Researcher: The target is a bacterial DNA repair protein, possibly a single domain of it, and the site is a mostly helical surface.

Target: MTVEQRHNAAMEKFFAEHPHLLAEIQSVKPAVIEACGLTVSEYREQQRSVVFFEAARRQGLDVTELVIRLVATSPEQAQEWRLDHQRKLAEALGMDWDEYRTLNRIAD

Starting nanobody: EVQLVESGGGLVQPGRSLTLSCAASGFLLSMKHAGWYRQAPGKQRELVAAITDDSTYYADSVKGRFTISRDNAKNSIYLQMNSLRPEDTALYYCAAFDESKDRAYWGQGTQVTVSS

In silico complex, binder last:
Amino acid sequence: MTVEQRHNAAMEKFFAEHPHLLAEIQSVKPAVIEACGLTVSEYREQQRSVVFFEAARRQGLDVTELVIRLVATSPEQAQEWRLDHQRKLAEALGMDWDEYRTLNRIAD
Amino acid sequence: EVQLVESGGGLVQPGRSLTLSCAASGFLLSMKHAGWYRQAPGKQRELVAAITDDSTYYADSVKGRFTISRDNAKNSIYLQMNSLRPEDTALYYCAAFDESKDRAYWGQGTQVTVSS
Repeated sequence: MTVEQRHNAAMEKFFAEHPHLLAEIQSVKPAVIEACGLTVSEYREQQRSVVFFEAARRQGLDVTELVIRLVATSPEQAQEWRLDHQRKLAEALGMDWDEYRTLNRIAD
Repeated sequence: EVQLVESGGGLVQPGRSLTLSCAASGFLLSMKHAGWYRQAPGKQRELVAAITDDSTYYADSVKGRFTISRDNAKNSIYLQMNSLRPEDTALYYCAAFDESKDRAYWGQGTQVTVSS
């Protein structure tokens, strides 16, 4: 699974387990949304992300960890995805992997 | 819509200090994993300082002179630049890592010029 596929699957599972949160997002009237300069689709997509991000924050997790907890099917897959995330973060920040790994105390 | 906004650049004399700031508009882009970069004319962009969860990183050329910090309440990062040298002259960018897409968003940059 790609990172986007994992994220999308996690959000689908999260809202399946919390249908009242999805209903709250959908209850905002289209006229109110459009008065703020957004389409209904834009608003609902943003609010799904907001609610999901807040759920991670309330649990003391970053978003990637919440995604892994929802979607990974084994401890081995979860660890593989954590390492993949860390490699991509090092790359995005322009850090050498060995330096990044040492600084953040990542084994192997 | 998410934007990164840098400020605080300018022209300063050698040995002086500047503070750069970078704020994310919108709450979907956290400054939890972010950094400062610079590019001088004719050179490659280089990482100056980065902040991750509880760790900071500095390029060797700025250690002891520059300090990165984060203000979670303002969703902002800062770069305190002390003892500025002419070789610090560059366009300074901030960037933040978007975990949902595994990529960085970049600011437009703010110019720092250190000259007599």

Modeller: Numbering is sequential along each chain, without an antibody scheme. All structures and mutation effects here are computed rather than measured.

Researcher: What does A50W+F97Q do to the nanobody?

Modeller: It is predicted to be neutral, so the starting design remains the current lead. In CDR2, W50 reaches target L93 and M95, where alanine had no stable contact. In CDR3, Q97 keeps target L89 but trades H85, K88 and A92 for L93 and a hydrogen bond to Y100. The nanobody shifts, and gains and losses may cancel.

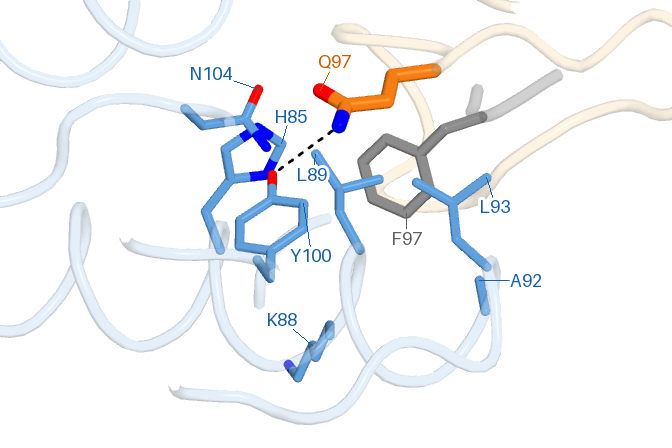
F97Q near target L89, L93 and Y100, with the old side chain gray, the new one orange and target residues blue. Dashes in these pictures mark polar contacts in a single prediction; the text follows the consensus of the predictions, so the two can differ.

Researcher: And H33D+E99R?

Modeller: Predicted binding is weaker, with no reliable placement. In the current lead, H33 in CDR1 rests against target L89, while E99 hydrogen-bonds to target V63 and T64. Arginine might suit the nearby target D62, but a charge beside leucine could cost more.

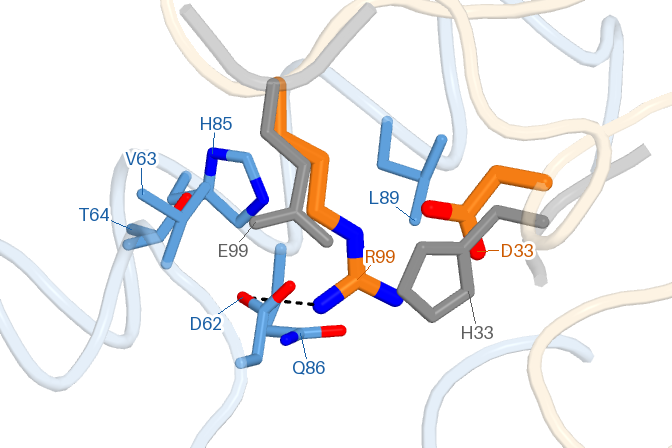
H33D+E99R near target D62, T64 and L89.

Researcher: How about F27L+F97M+E99Y?

Modeller: This mutant is predicted to bind worse. It removes aromatic rings from target V50 and from the helix carrying L89. Its position is uncertain, so lost packing is only a possible cause.

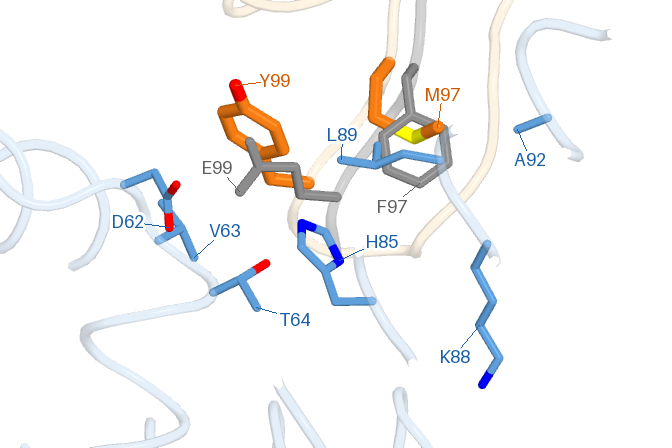
F97M+E99Y near target T64, H85 and L89.

Researcher: What comes of L28P+T52I+F97S?

Modeller: A predicted loss, again without a dependable structure. Proline may bend CDR1 beside target S49, isoleucine cannot keep threonine's hydrogen bond to target N104, and serine offers little of phenylalanine's surface. Any could contribute.

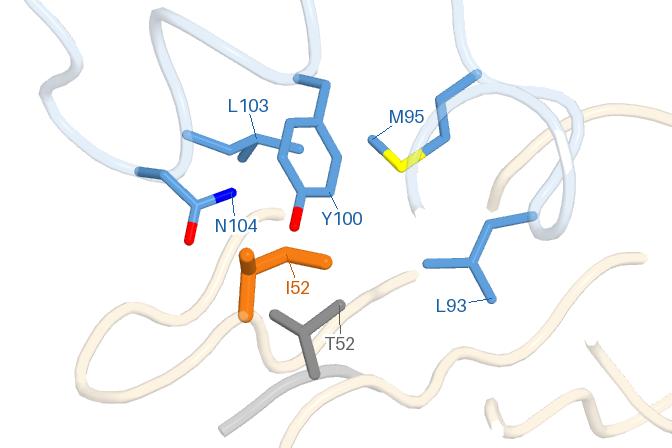
T52I near target Y100 and N104.

Researcher: What about H33D+F97Y?

Modeller: It is predicted to be deleterious, and its contacts are unresolved. Both original residues touch target L89, which may tolerate added polarity poorly. Both mutants carrying H33D have lost ground, though neither isolates it.

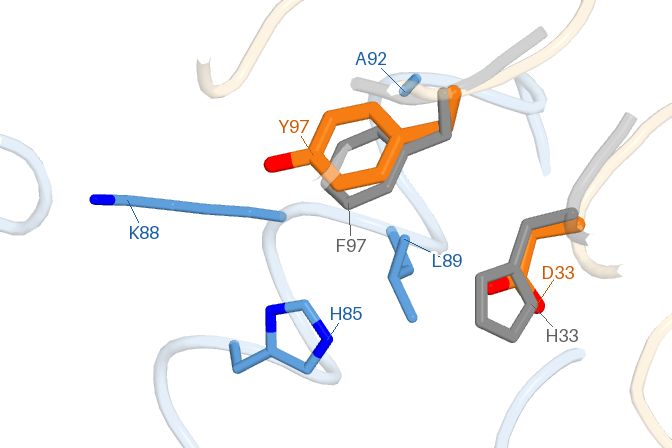
H33D+F97Y near target H85, L89 and A92.

Researcher: And Y57W+F97Y?

Modeller: Predicted binding is stronger, making this the current lead. Y97 retains the ring's contacts with target H85, K88, L89 and A92. W57 in CDR2 keeps target M95 but leaves L103, and binder T52 gains packing against target Y100. Neither mutation earns sole credit, but tyrosine evidently can fit, which casts more suspicion on H33D.

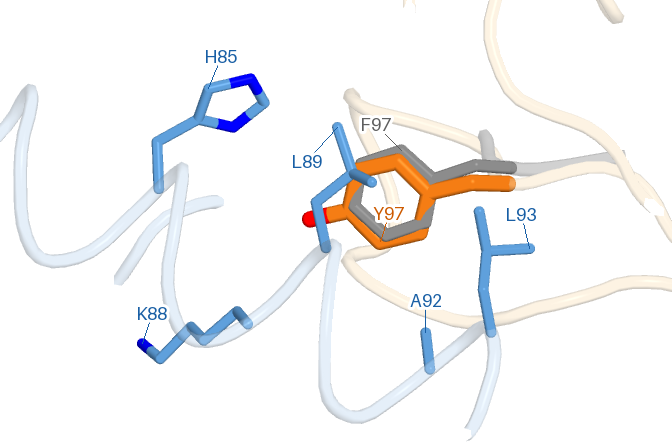
F97Y against target H85, K88, L89 and A92.

Researcher: How does K32I+T56S compare with that?

Modeller: It is predicted to bind far worse and finds no convincing orientation. Isoleucine cannot form the salt bridge from binder K32 to target D62. Since T56 only grazes target L103, the lost charge is the likelier cause.

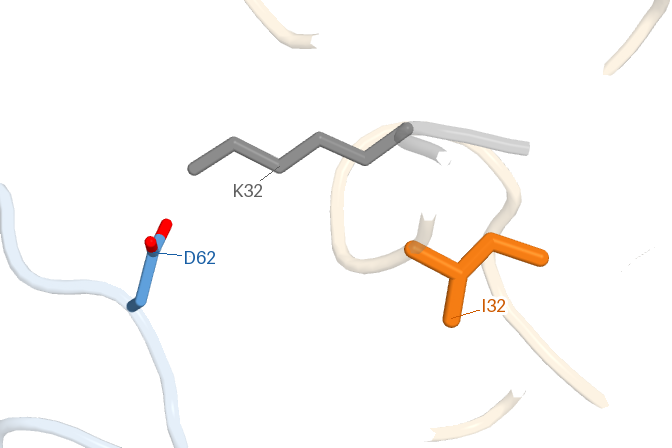
K32I laid onto the earlier design's pose, beside target D62.

Researcher: What happens with Y97W+K101E?

Modeller: A large predicted loss, with no trustworthy arrangement to inspect. Tryptophan may be too bulky against the target helix around L89. Binder K101 lies at the edge of target E4, so reversing its charge could add repulsion.

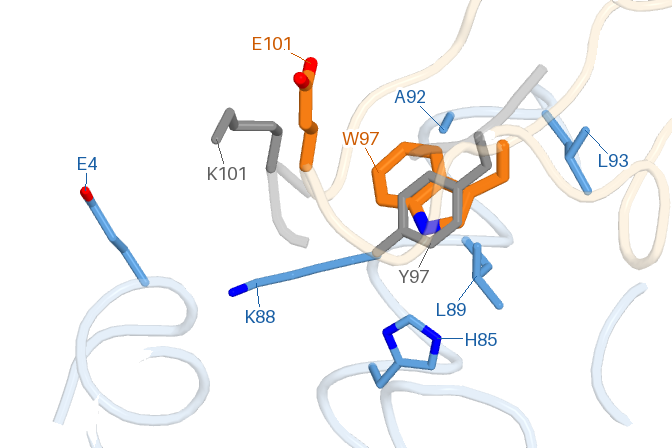
Y97W+K101E near target E4, L89 and A92.

Researcher: And with L28M+S55N+Y97E?

Modeller: Predicted binding is much weaker, and the new contacts are unknown. Replacing a ring with a carboxylate beside target L89 and A92 looks costly. However, binder L28 also meets target S49 and F53, and binder S55 hydrogen-bonds to the target backbone at L103.

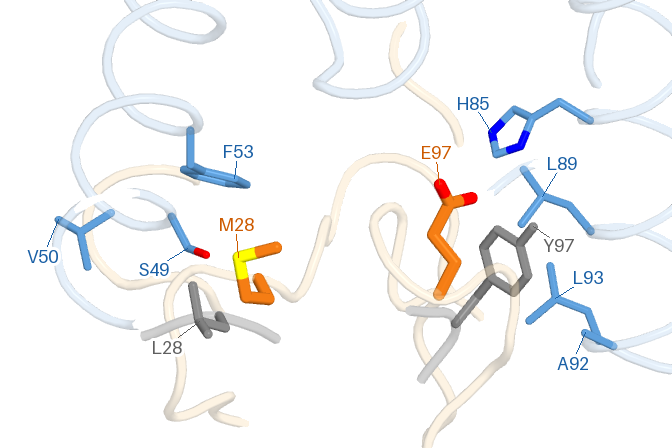
L28M+Y97E near target S49, F53, L89 and A92.

Researcher: What does E99V+A104L do?

Modeller: It is predicted to be beneficial, and both CDR3 mutations carry forward. V99 keeps target H85 and gives up hydrogen bonds to T64, but removes a negative charge near target D62. L104 settles onto target A92, which alanine scarcely reached. Less repulsion and more nonpolar contact may outweigh the losses, which include binder D102's salt bridge to target K88.

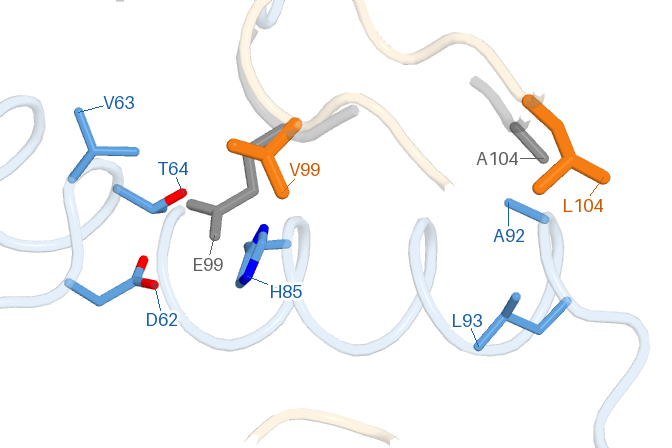
E99V+A104L near target D62, H85 and A92.

Researcher: How does T52I+S55N fare?

Modeller: Predicted binding is about the same, so the current lead stays. I52 adds target L93 and M95 to its Y100 contact, and N55 hydrogen-bonds to target L103 and N104. The contacts don't explain why no gain follows.

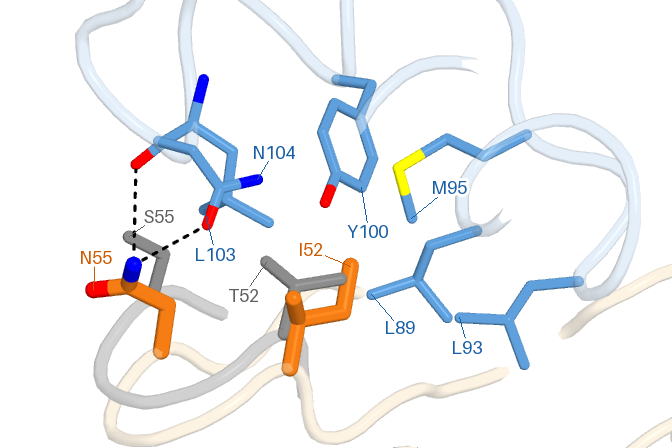
T52I+S55N near target M95, Y100, L103 and N104.

Researcher: And H33W+G35T+S100K?

Modeller: That is predicted to be strongly deleterious, leaving the nanobody without a clear placement. All three side chains grow, facing target L89, L93 and H7 respectively, so crowding is plausible.

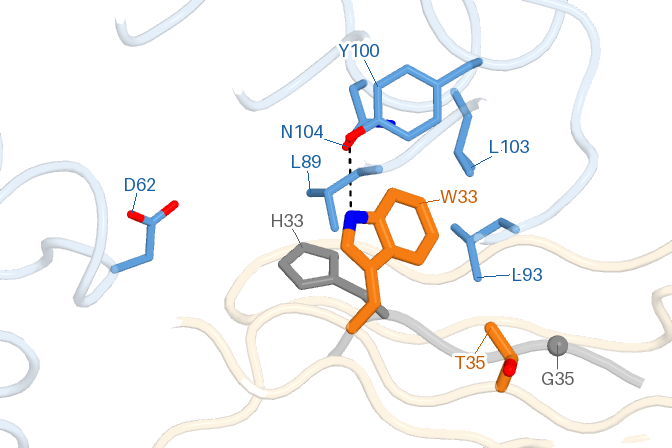
H33W+G35T near target L89 and L93.

Researcher: What about K32Y+A34I+L104M?

Modeller: It is predicted to bind much worse. M104 still meets target A92, but neither Y32 nor I34 holds a lasting contact, and binder F27 leaves target Q46 and V50. The salt bridge to target D62 disappears again, supporting its importance without proving it.

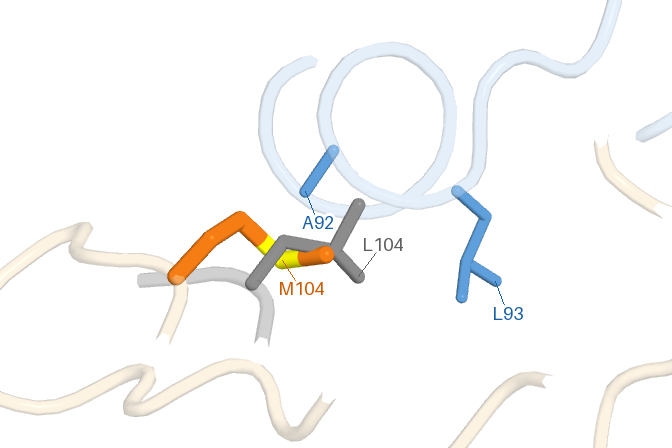
L104M beside target A92 and L93.

Researcher: What follows from S100A+D102A+L104I?

Modeller: A predicted gain, and this mutant becomes the current lead. A100 keeps target H7, A102 keeps target V3 while releasing K88, and I104 covers target L93 as well as A92. Binder L29 also gains target S49 and V50. A less polar CDR3 may suit this surface, though the individual effects are inseparable.

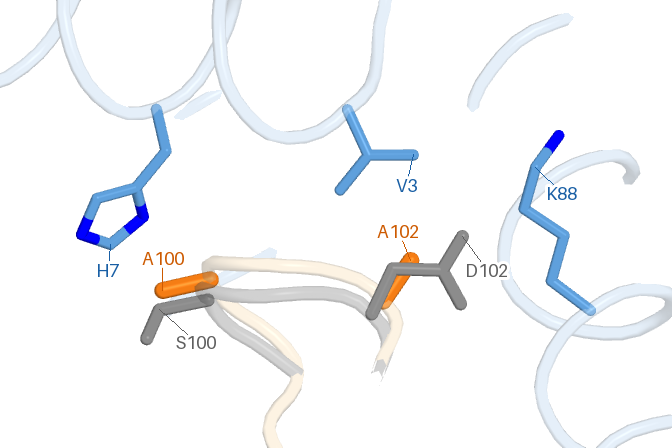
S100A+D102A near target V3, H7 and K88.

Researcher: And G35I+I51A?

Modeller: Predicted binding is far weaker. I35 now presses against target L93, but binder I104 loses that residue and binder T52 loses target Y100. The added bulk may displace useful packing, or trimming I51, which hardly met the target, may weaken support for CDR2.

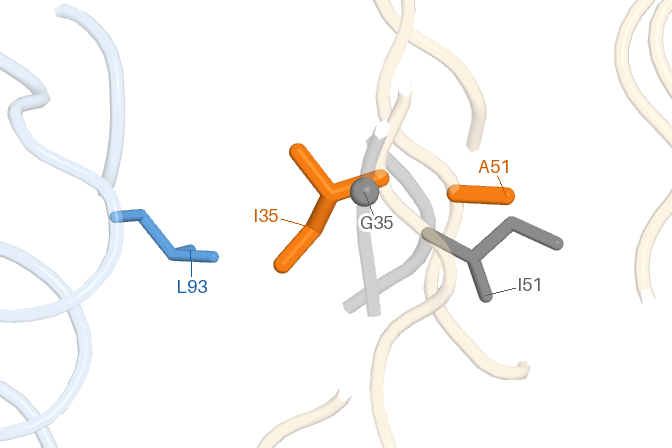
G35I+I51A near target L93.

Researcher: How about S55N+T56L?

Modeller: It is predicted to be neutral and is not kept. N55 adds a hydrogen bond to target N104, while L56, like threonine, only brushes target L103. The new bond may merely replace one to water.

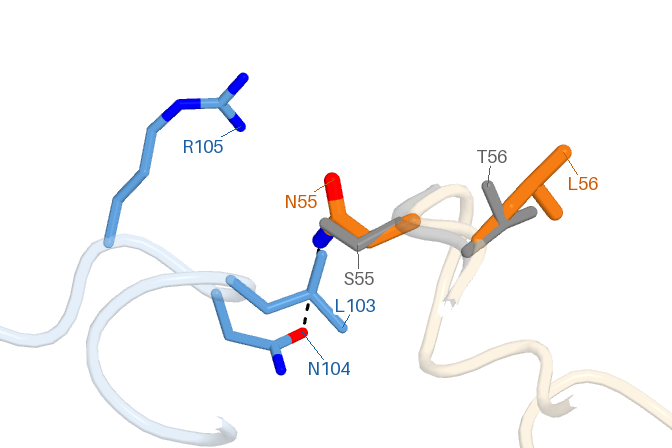
S55N+T56L near target L103, N104 and R105.

Researcher: Which design is best overall?

Modeller: The one carrying Y57W+F97Y+E99V+S100A+D102A+A104I. It is predicted to bind far better than the start, with a confidently modelled interface.

Final nanobody: EVQLVESGGGLVQPGRSLTLSCAASGFLLSMKHAGWYRQAPGKQRELVAAITDDSTWYADSVKGRFTISRDNAKNSIYLQMNSLRPEDTALYYCAAYDVAKARIYWGQGTQVTVSS

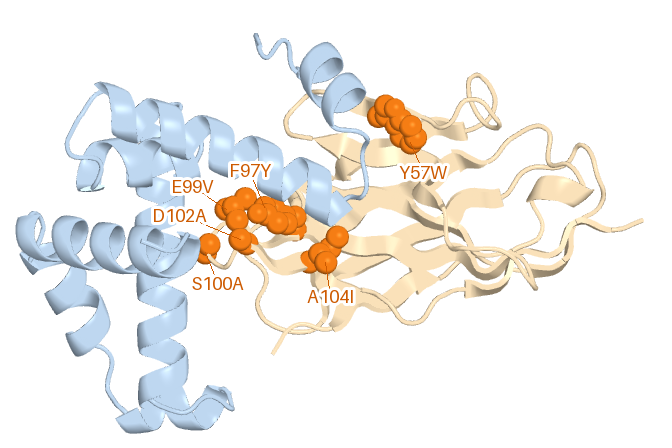
The final complex, target pale blue and binder pale orange, with side chains that differ from the start as orange spheres.

Researcher: So what does this target want from a binder?

Modeller: The predictions favor snug packing over target L89, A92 and L93, supplied by binder H33, framework Y37, a single aromatic ring at 97 and a branched hydrophobic residue at 104. Elsewhere in CDR3, they favor compact, uncharged side chains at 99, 100 and 102, facing target H85, H7 and V3.

Around that core, they favor hydrophobic binder residues at 27 and 29 against target S49 and V50, an aromatic at 57 against target M95, and lysine at 32 paired with target D62.

They disfavor replacing binder K32, putting acids or tryptophan at 33 or 97, and enlarging G35, although each warning rests on combined mutations. Extra hydrogen bonds from binder position 55 bring no predicted advantage in these mutants.